# Fitting a nanobody to an SCP2 domain

How does a binder cover oily side chains without stranding the polar groups beside them? Burying nonpolar surface is generally favorable, but a polar group stripped of water needs a new partner. Our target, an SCP2 domain-containing protein from Candidatus Bathyarchaeota, poses this problem at a site that mixes phenylalanines and aliphatic residues with charges and exposed backbone.

Target sequence: MALIKTPKEFFEKILPKRFNPDKAKNIDIIVNIEILGKNGGRWVVIIKNKELKIKEMEHNSPSISLKINEKDYLDIINGKLGGEEAFFSGKIKFKGNISQALRLKDSGLF

Starting nanobody: DVQLQASGGGSVQAGGSLRLSCVASQNILDFQILGWYRQVPGSQRERVALIFQDYPKYAGSVEGRFTISRDNAKNSIYLQMNNLKPEDSAVYYCRANGDNTYWGQGTQVTVSS

Backbone model:
């Protein structure tokens, strides 16, 4: 209903509330997310031992890294643009092993 | 400047097969997403098949009939098209996406009943 207005709001307020530790048993991943734009920045999402940590930083040894423009990211998290569509349209620059990203996508963690 | 050279189109009867090739002028490992689009006159280009690393994605209308693949040593991507139908008739364009998007010149596929 209410649109998420900034990436910082998403990472600090929204994503932690969505996390489902019951689905995290076999997930161990470090995701760097770089968002380009006025309200952009760098976040790391760490899932380990059924715990979620989110920090405004760049991890030195991530499992995967994503880079995306702020507008496209907000469209994804607000449900205006599908994540798979955004990826295959080239809006997400991806580094790392796709199988780890697919495990995270298919896990139901959030 | 990146150039993509598509080939392998032609005319075939329904139920037939064709294999499209696209050769890039630079290392295809420099691109994130490679793939094939198609266009009939008067319509927008539509996505047919894409590949990221070794993970393919297909339009529903071609899934099970078309296979995308890549050969990094030959800087090439391929589209194997089986069980072709008249509605598959189009100009097929290869596309490479990295920091920028590049398109091939297209190759015509015509499927007659």

Every effect on binding described here is estimated from computed structures, and none has been tested experimentally. Numbering runs sequentially along each chain and follows no antibody scheme. Each candidate makes swaps in the nanobody and is compared with the incumbent, the best design so far.

## Q32I and L50V

In CDR1, Q32 rests against target F87 and hydrogen-bonds to the target backbone at I92 and F94. In CDR2, L50 touches target F88. What happens with isoleucine and valine in their places?

Prediction: A large loss, with no dependable binding pose. Isoleucine cannot make glutamine's side-chain hydrogen bonds, and valine has less reach than leucine, so either swap could be responsible.

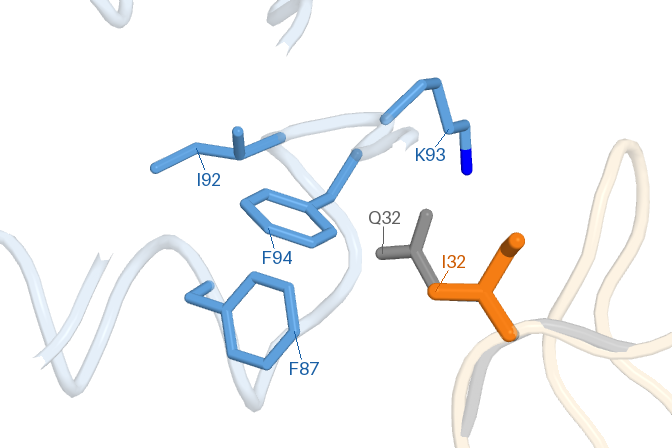
Q32I overlaid on the earlier pose, with the old side chain gray, the new one orange, and target F87, I92, K93 and F94 blue. The close-ups each come from a single predicted structure, whose polar contacts are dashed; the text counts only contacts that most of the models share.

## Q53W

Q53, in CDR2, hydrogen-bonds to the backbone of target G96 and leans on target I98. How does tryptophan fare here?

Prediction: The swap is expected to be severely damaging. No convincing complex emerges, perhaps because the bulky ring cannot reproduce glutamine's bond to the target loop.

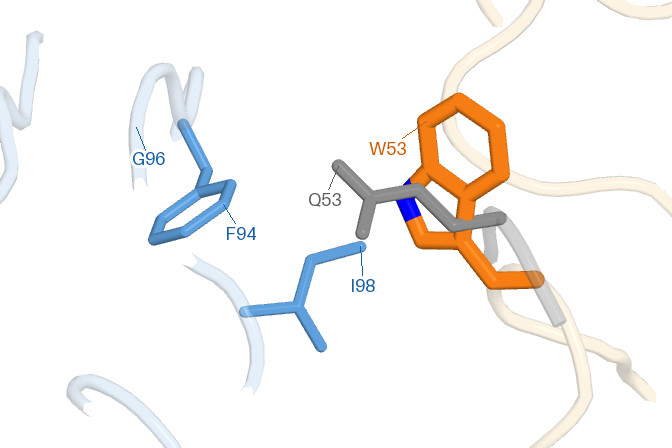
Q53W beside target F94, G96 and I98.

## G98A

The backbone of G98, in CDR3, hydrogen-bonds to target K93. Does adding a methyl group matter?

Prediction: Alanine is tolerated, with essentially no modeled change, so the starting design remains the incumbent. A98 only grazes target K93, while the nanobody's framework residue R47 gains a salt bridge to target E85. The two changes may offset each other.

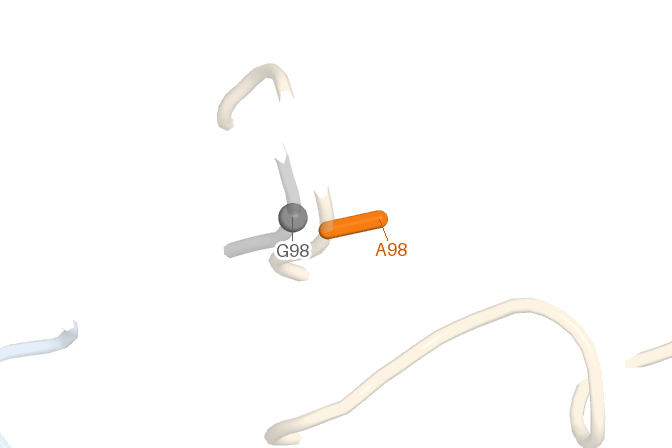
G98A, with no target residue near enough to be drawn.

## I33V, Y55W and T101S

I33 in CDR1 contacts target F87 and F88, Y55 in CDR2 contacts target F88 and L102, and T101 in CDR3 has no lasting target contact. What comes of enlarging the ring while trimming the other two?

Prediction: A gain, making this candidate the incumbent. W55 spreads across target E84, F87, F88, I98 and L102, V33 retains only target F88, and S101 stays uninvolved. The salt bridge from R47 to target E85 also appears. Broader nonpolar burial by tryptophan is a plausible cause, though this candidate cannot separate the swaps.

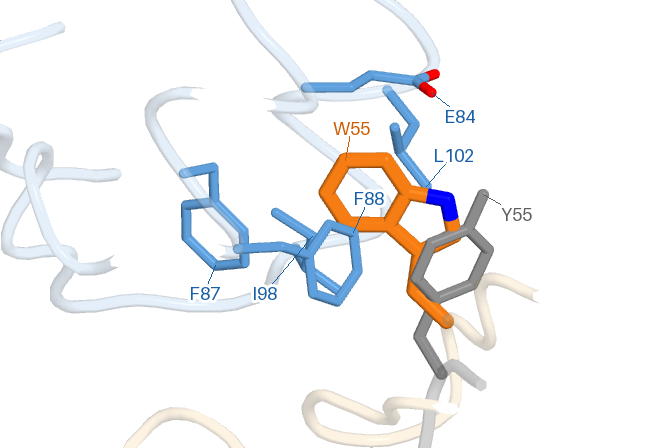
Y55W among target E84, F87, F88, I98 and L102.

## Q32L, V33Y and Q53E

Q32 bonds to the target backbone at I92 and F94, and Q53 now does so at G96 and I98. V33 touches target F88. How do leucine, tyrosine and glutamate compare?

Prediction: Together they are highly damaging, leaving the modeled placement uncertain. Leucine has no polar tip, glutamate lacks glutamine's hydrogen-bond donor, and tyrosine adds bulk. Any of these might upset the fit.

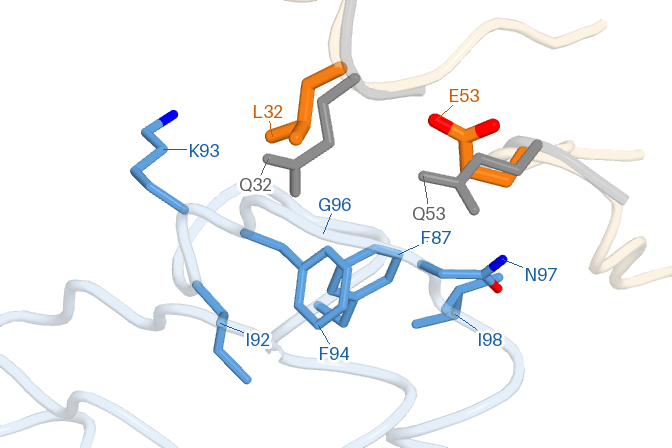
Q53E and Q32L overlaid on the earlier pose, near target F87, I92, F94, G96 and I98.

## L50F

L50 lies against target F88. What if one aromatic ring meets another here?

Prediction: The computed loss is large, and no reliable pose is found. Phenylalanines can pack well together, but the space beside target F88 may suit only something of leucine's size and shape.

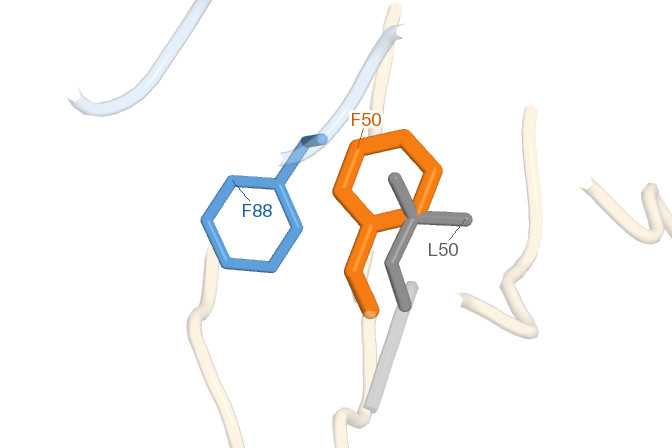
L50F next to target F88.

## F52Y

F52, in CDR2, nestles among target F87, F94 and I98. What difference does one hydroxyl make?

Prediction: It is expected to be very damaging. Y52 keeps the same neighbors, and Q32 even adds a bond to the backbone of target F87, so the contacts do not explain the loss. One possibility is the cost of burying a hydroxyl in oily surroundings.

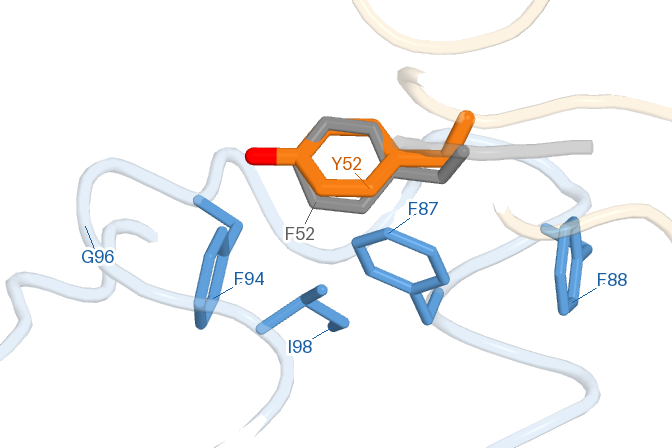
F52Y with target F87, F88, F94, G96 and I98.

## F52W and K57W

While F52 sits in that nonpolar cluster, K57 in CDR2 forms a salt bridge with target E84 and touches target F88. What does tryptophan do at both positions?

Prediction: A heavy loss, without a trustworthy pose. W52 may crowd the cluster, and W57 gives up the charge that complements target E84. Their shares of the damage are unknown.

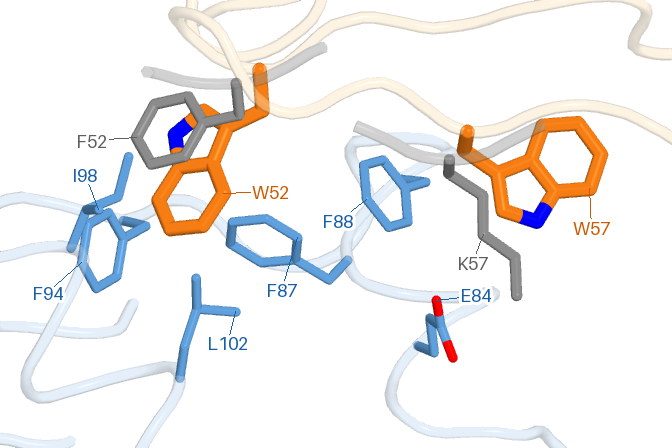
F52W and K57W near target E84, F87, F88, F94 and I98.

## I51M and Q53Y

I51, in CDR2, only brushes target F88, whereas Q53 bonds to the target backbone at G96 and I98. How do methionine and tyrosine serve?

Prediction: The pair is strongly damaging, and the modeled complex is unresolved. Since Q53W alone also brings a predicted loss, replacing the amide with a ring is the likelier cause, although methionine may contribute.

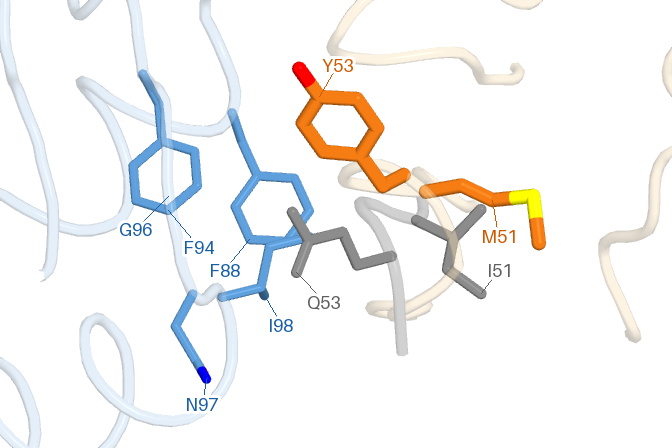
Q53Y and I51M with target F88, F94, G96, N97 and I98.

## F52L and W55I

F52 touches target F87, F94 and I98, and W55 covers target E84, F87, F88, I98 and L102. What follows when both rings become smaller aliphatic groups?

Prediction: The combination is expected to be advantageous, and it becomes the incumbent. L52 keeps phenylalanine's partners and adds target F88, while I55 touches only target S99. Q32 gains packing against target K93 and F94, and Q53 against target F94. Leucine may let the loops settle closer, but this comparison cannot credit either swap alone.

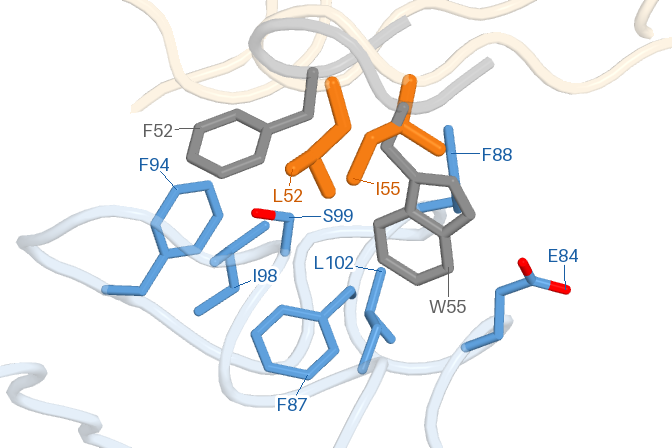
W55I and F52L amid target F87, F88, F94, I98, S99 and L102.

## L52F and I55F

L52 now meets target F87, F88, F94 and I98, with I55 beside target S99. What if both become phenylalanine?

Prediction: A large loss, with no clear docking arrangement. This sequence differs from the previous incumbent only in having F55 for W55, which suggests that an aromatic ring there is not sufficient in itself, at least alongside F52.

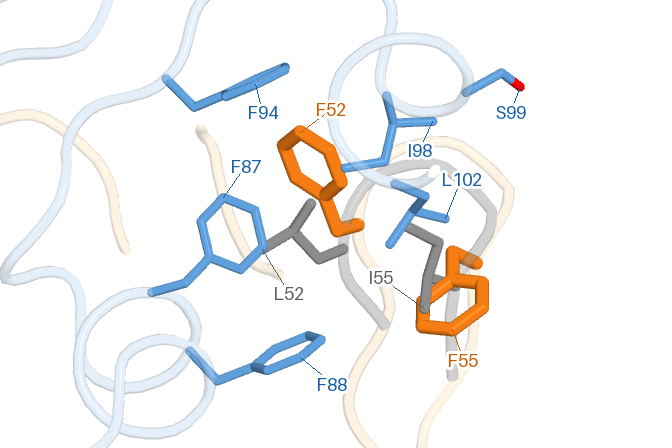
L52F and I55F beside target F87, F88, F94, I98, S99 and L102.

## L52I

L52 sits among the target's phenylalanines and I98. Can this cluster tell leucine from its isomer?

Prediction: Isoleucine is severely damaging in the model, which yields no secure pose. Size and oiliness hardly change, so shape is the probable reason: isoleucine branches closer to the backbone.

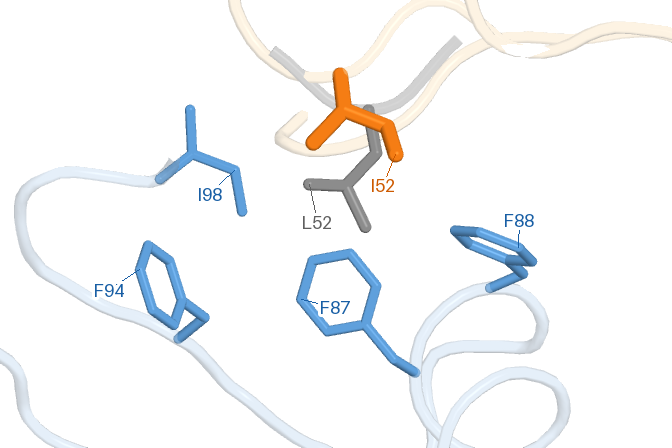
L52I among target F87, F88, F94 and I98.

## L52I and I55L

Suppose L52, in the cluster, and I55, against target S99, trade identities. Where does that leave the design?

Prediction: The exchange brings a steep loss and an uncertain pose. L52I alone is enough for such a result, and leucine at position 55 does not rescue it.

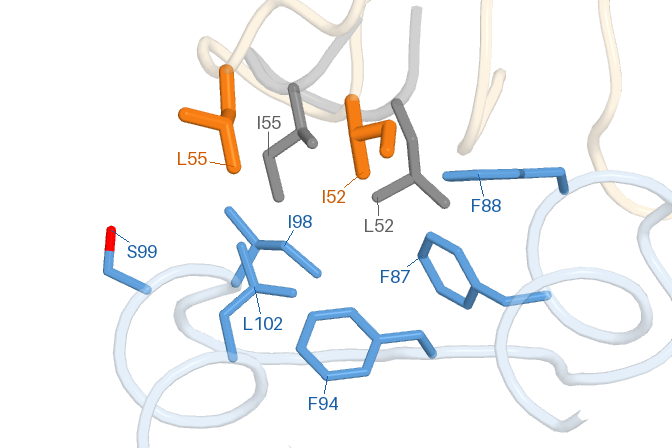
L52I and I55L near target F87, F88, F94, I98, S99 and L102.

## L52M and P56K

L52 contacts target F87, F88, F94 and I98, while P56 in CDR2 scarcely reaches target F88. What do two flexible side chains offer?

Prediction: A major loss. M52 misses target F94, and K56 finds no steady partner. Q32 loses its packing on target K93, V33 on target F88, and Q53 on target F94. New contacts, from Q32 to target F87 and from nanobody N97 to the backbone of target F88, do not compensate. Methionine may fit less well, or removing proline may loosen the loop.

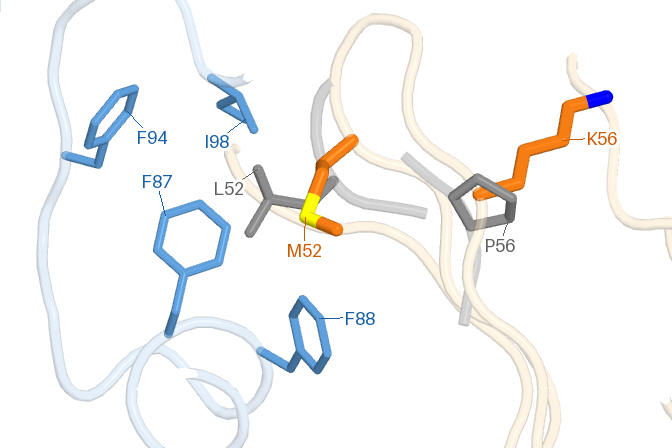
L52M and P56K with target F87, F88, F94 and I98.

## V33W and I55D

V33 rests on target F88, and I55 on target S99. How does the interface take a large ring at one and a negative charge at the other?

Prediction: These swaps are expected to be deeply damaging, and no credible pose results. Tryptophan may crowd position 33, while aspartate may be poorly suited to the oily surface near target E84. Neither effect is isolated.

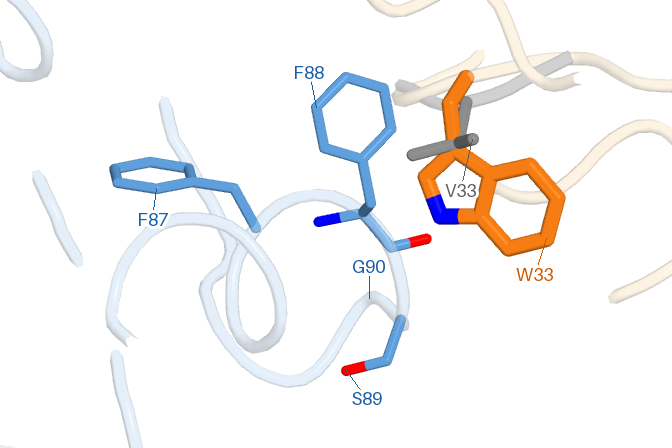
V33W overlaid on the earlier pose, beside target F87, F88, S89 and G90.

## I55W

I55 touches only target S99. With leucine at position 52, what does returning to tryptophan do?

Prediction: A gain, and the candidate becomes the incumbent. W55 again spans target E84, F87, F88, I98 and L102. Q32 loses its packing on target K93 but bonds to the backbone of target F87. Here tryptophan earns the credit alone, probably by burying more nonpolar surface. This design also differs from the earlier W55 incumbent only by F52L, so leucine has a predicted advantage of its own.

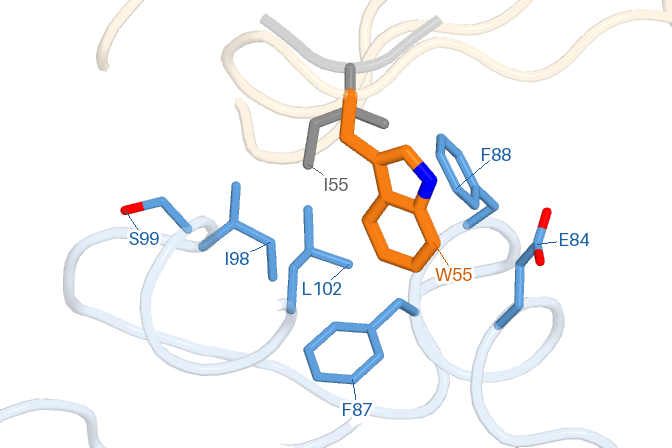
I55W among target E84, F87, F88, I98, S99 and L102.

## What does this target want?

The best design overall carries I33V, F52L, Y55W and T101S. It shows a large predicted gain over the start, and its interface is modeled with confidence.

Final nanobody: DVQLQASGGGSVQAGGSLRLSCVASQNILDFQVLGWYRQVPGSQRERVALILQDWPKYAGSVEGRFTISRDNAKNSIYLQMNNLKPEDSAVYYCRANGDNSYWGQGTQVTVSS

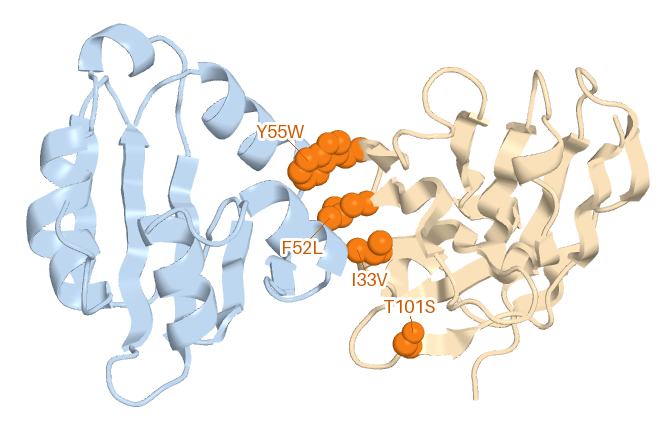
The final complex, with the target pale blue, the nanobody pale orange, and side chains that differ from the start as orange spheres.

The predictions favor a carefully shaped nonpolar center, supplied mostly by CDR2. Leucine at nanobody position 52 fits among target F87, F88, F94 and I98, and tryptophan at 55 extends the cover to target L102. The modest side chains of L50 and V33 meet target F88, although neither I33V nor T101S has a separately established benefit.

Around that center, they favor keeping polar partners. Glutamines at nanobody positions 32 and 53 bond to the target backbone, R47 and K57 pair with target E85 and E84, respectively, and the backbone of G98 bonds to target K93.

The clearest things to avoid, each predicted to be very damaging alone, are L50F, F52Y, L52I and Q53W. Replacing Q32 or K57, placing large rings at 33 and putting an acid at 55 also look unfavorable, but only on the evidence of combined swaps. In these models, extra bulk pays at position 55, while the neighboring positions call for the appropriate shape or hydrogen-bonding group.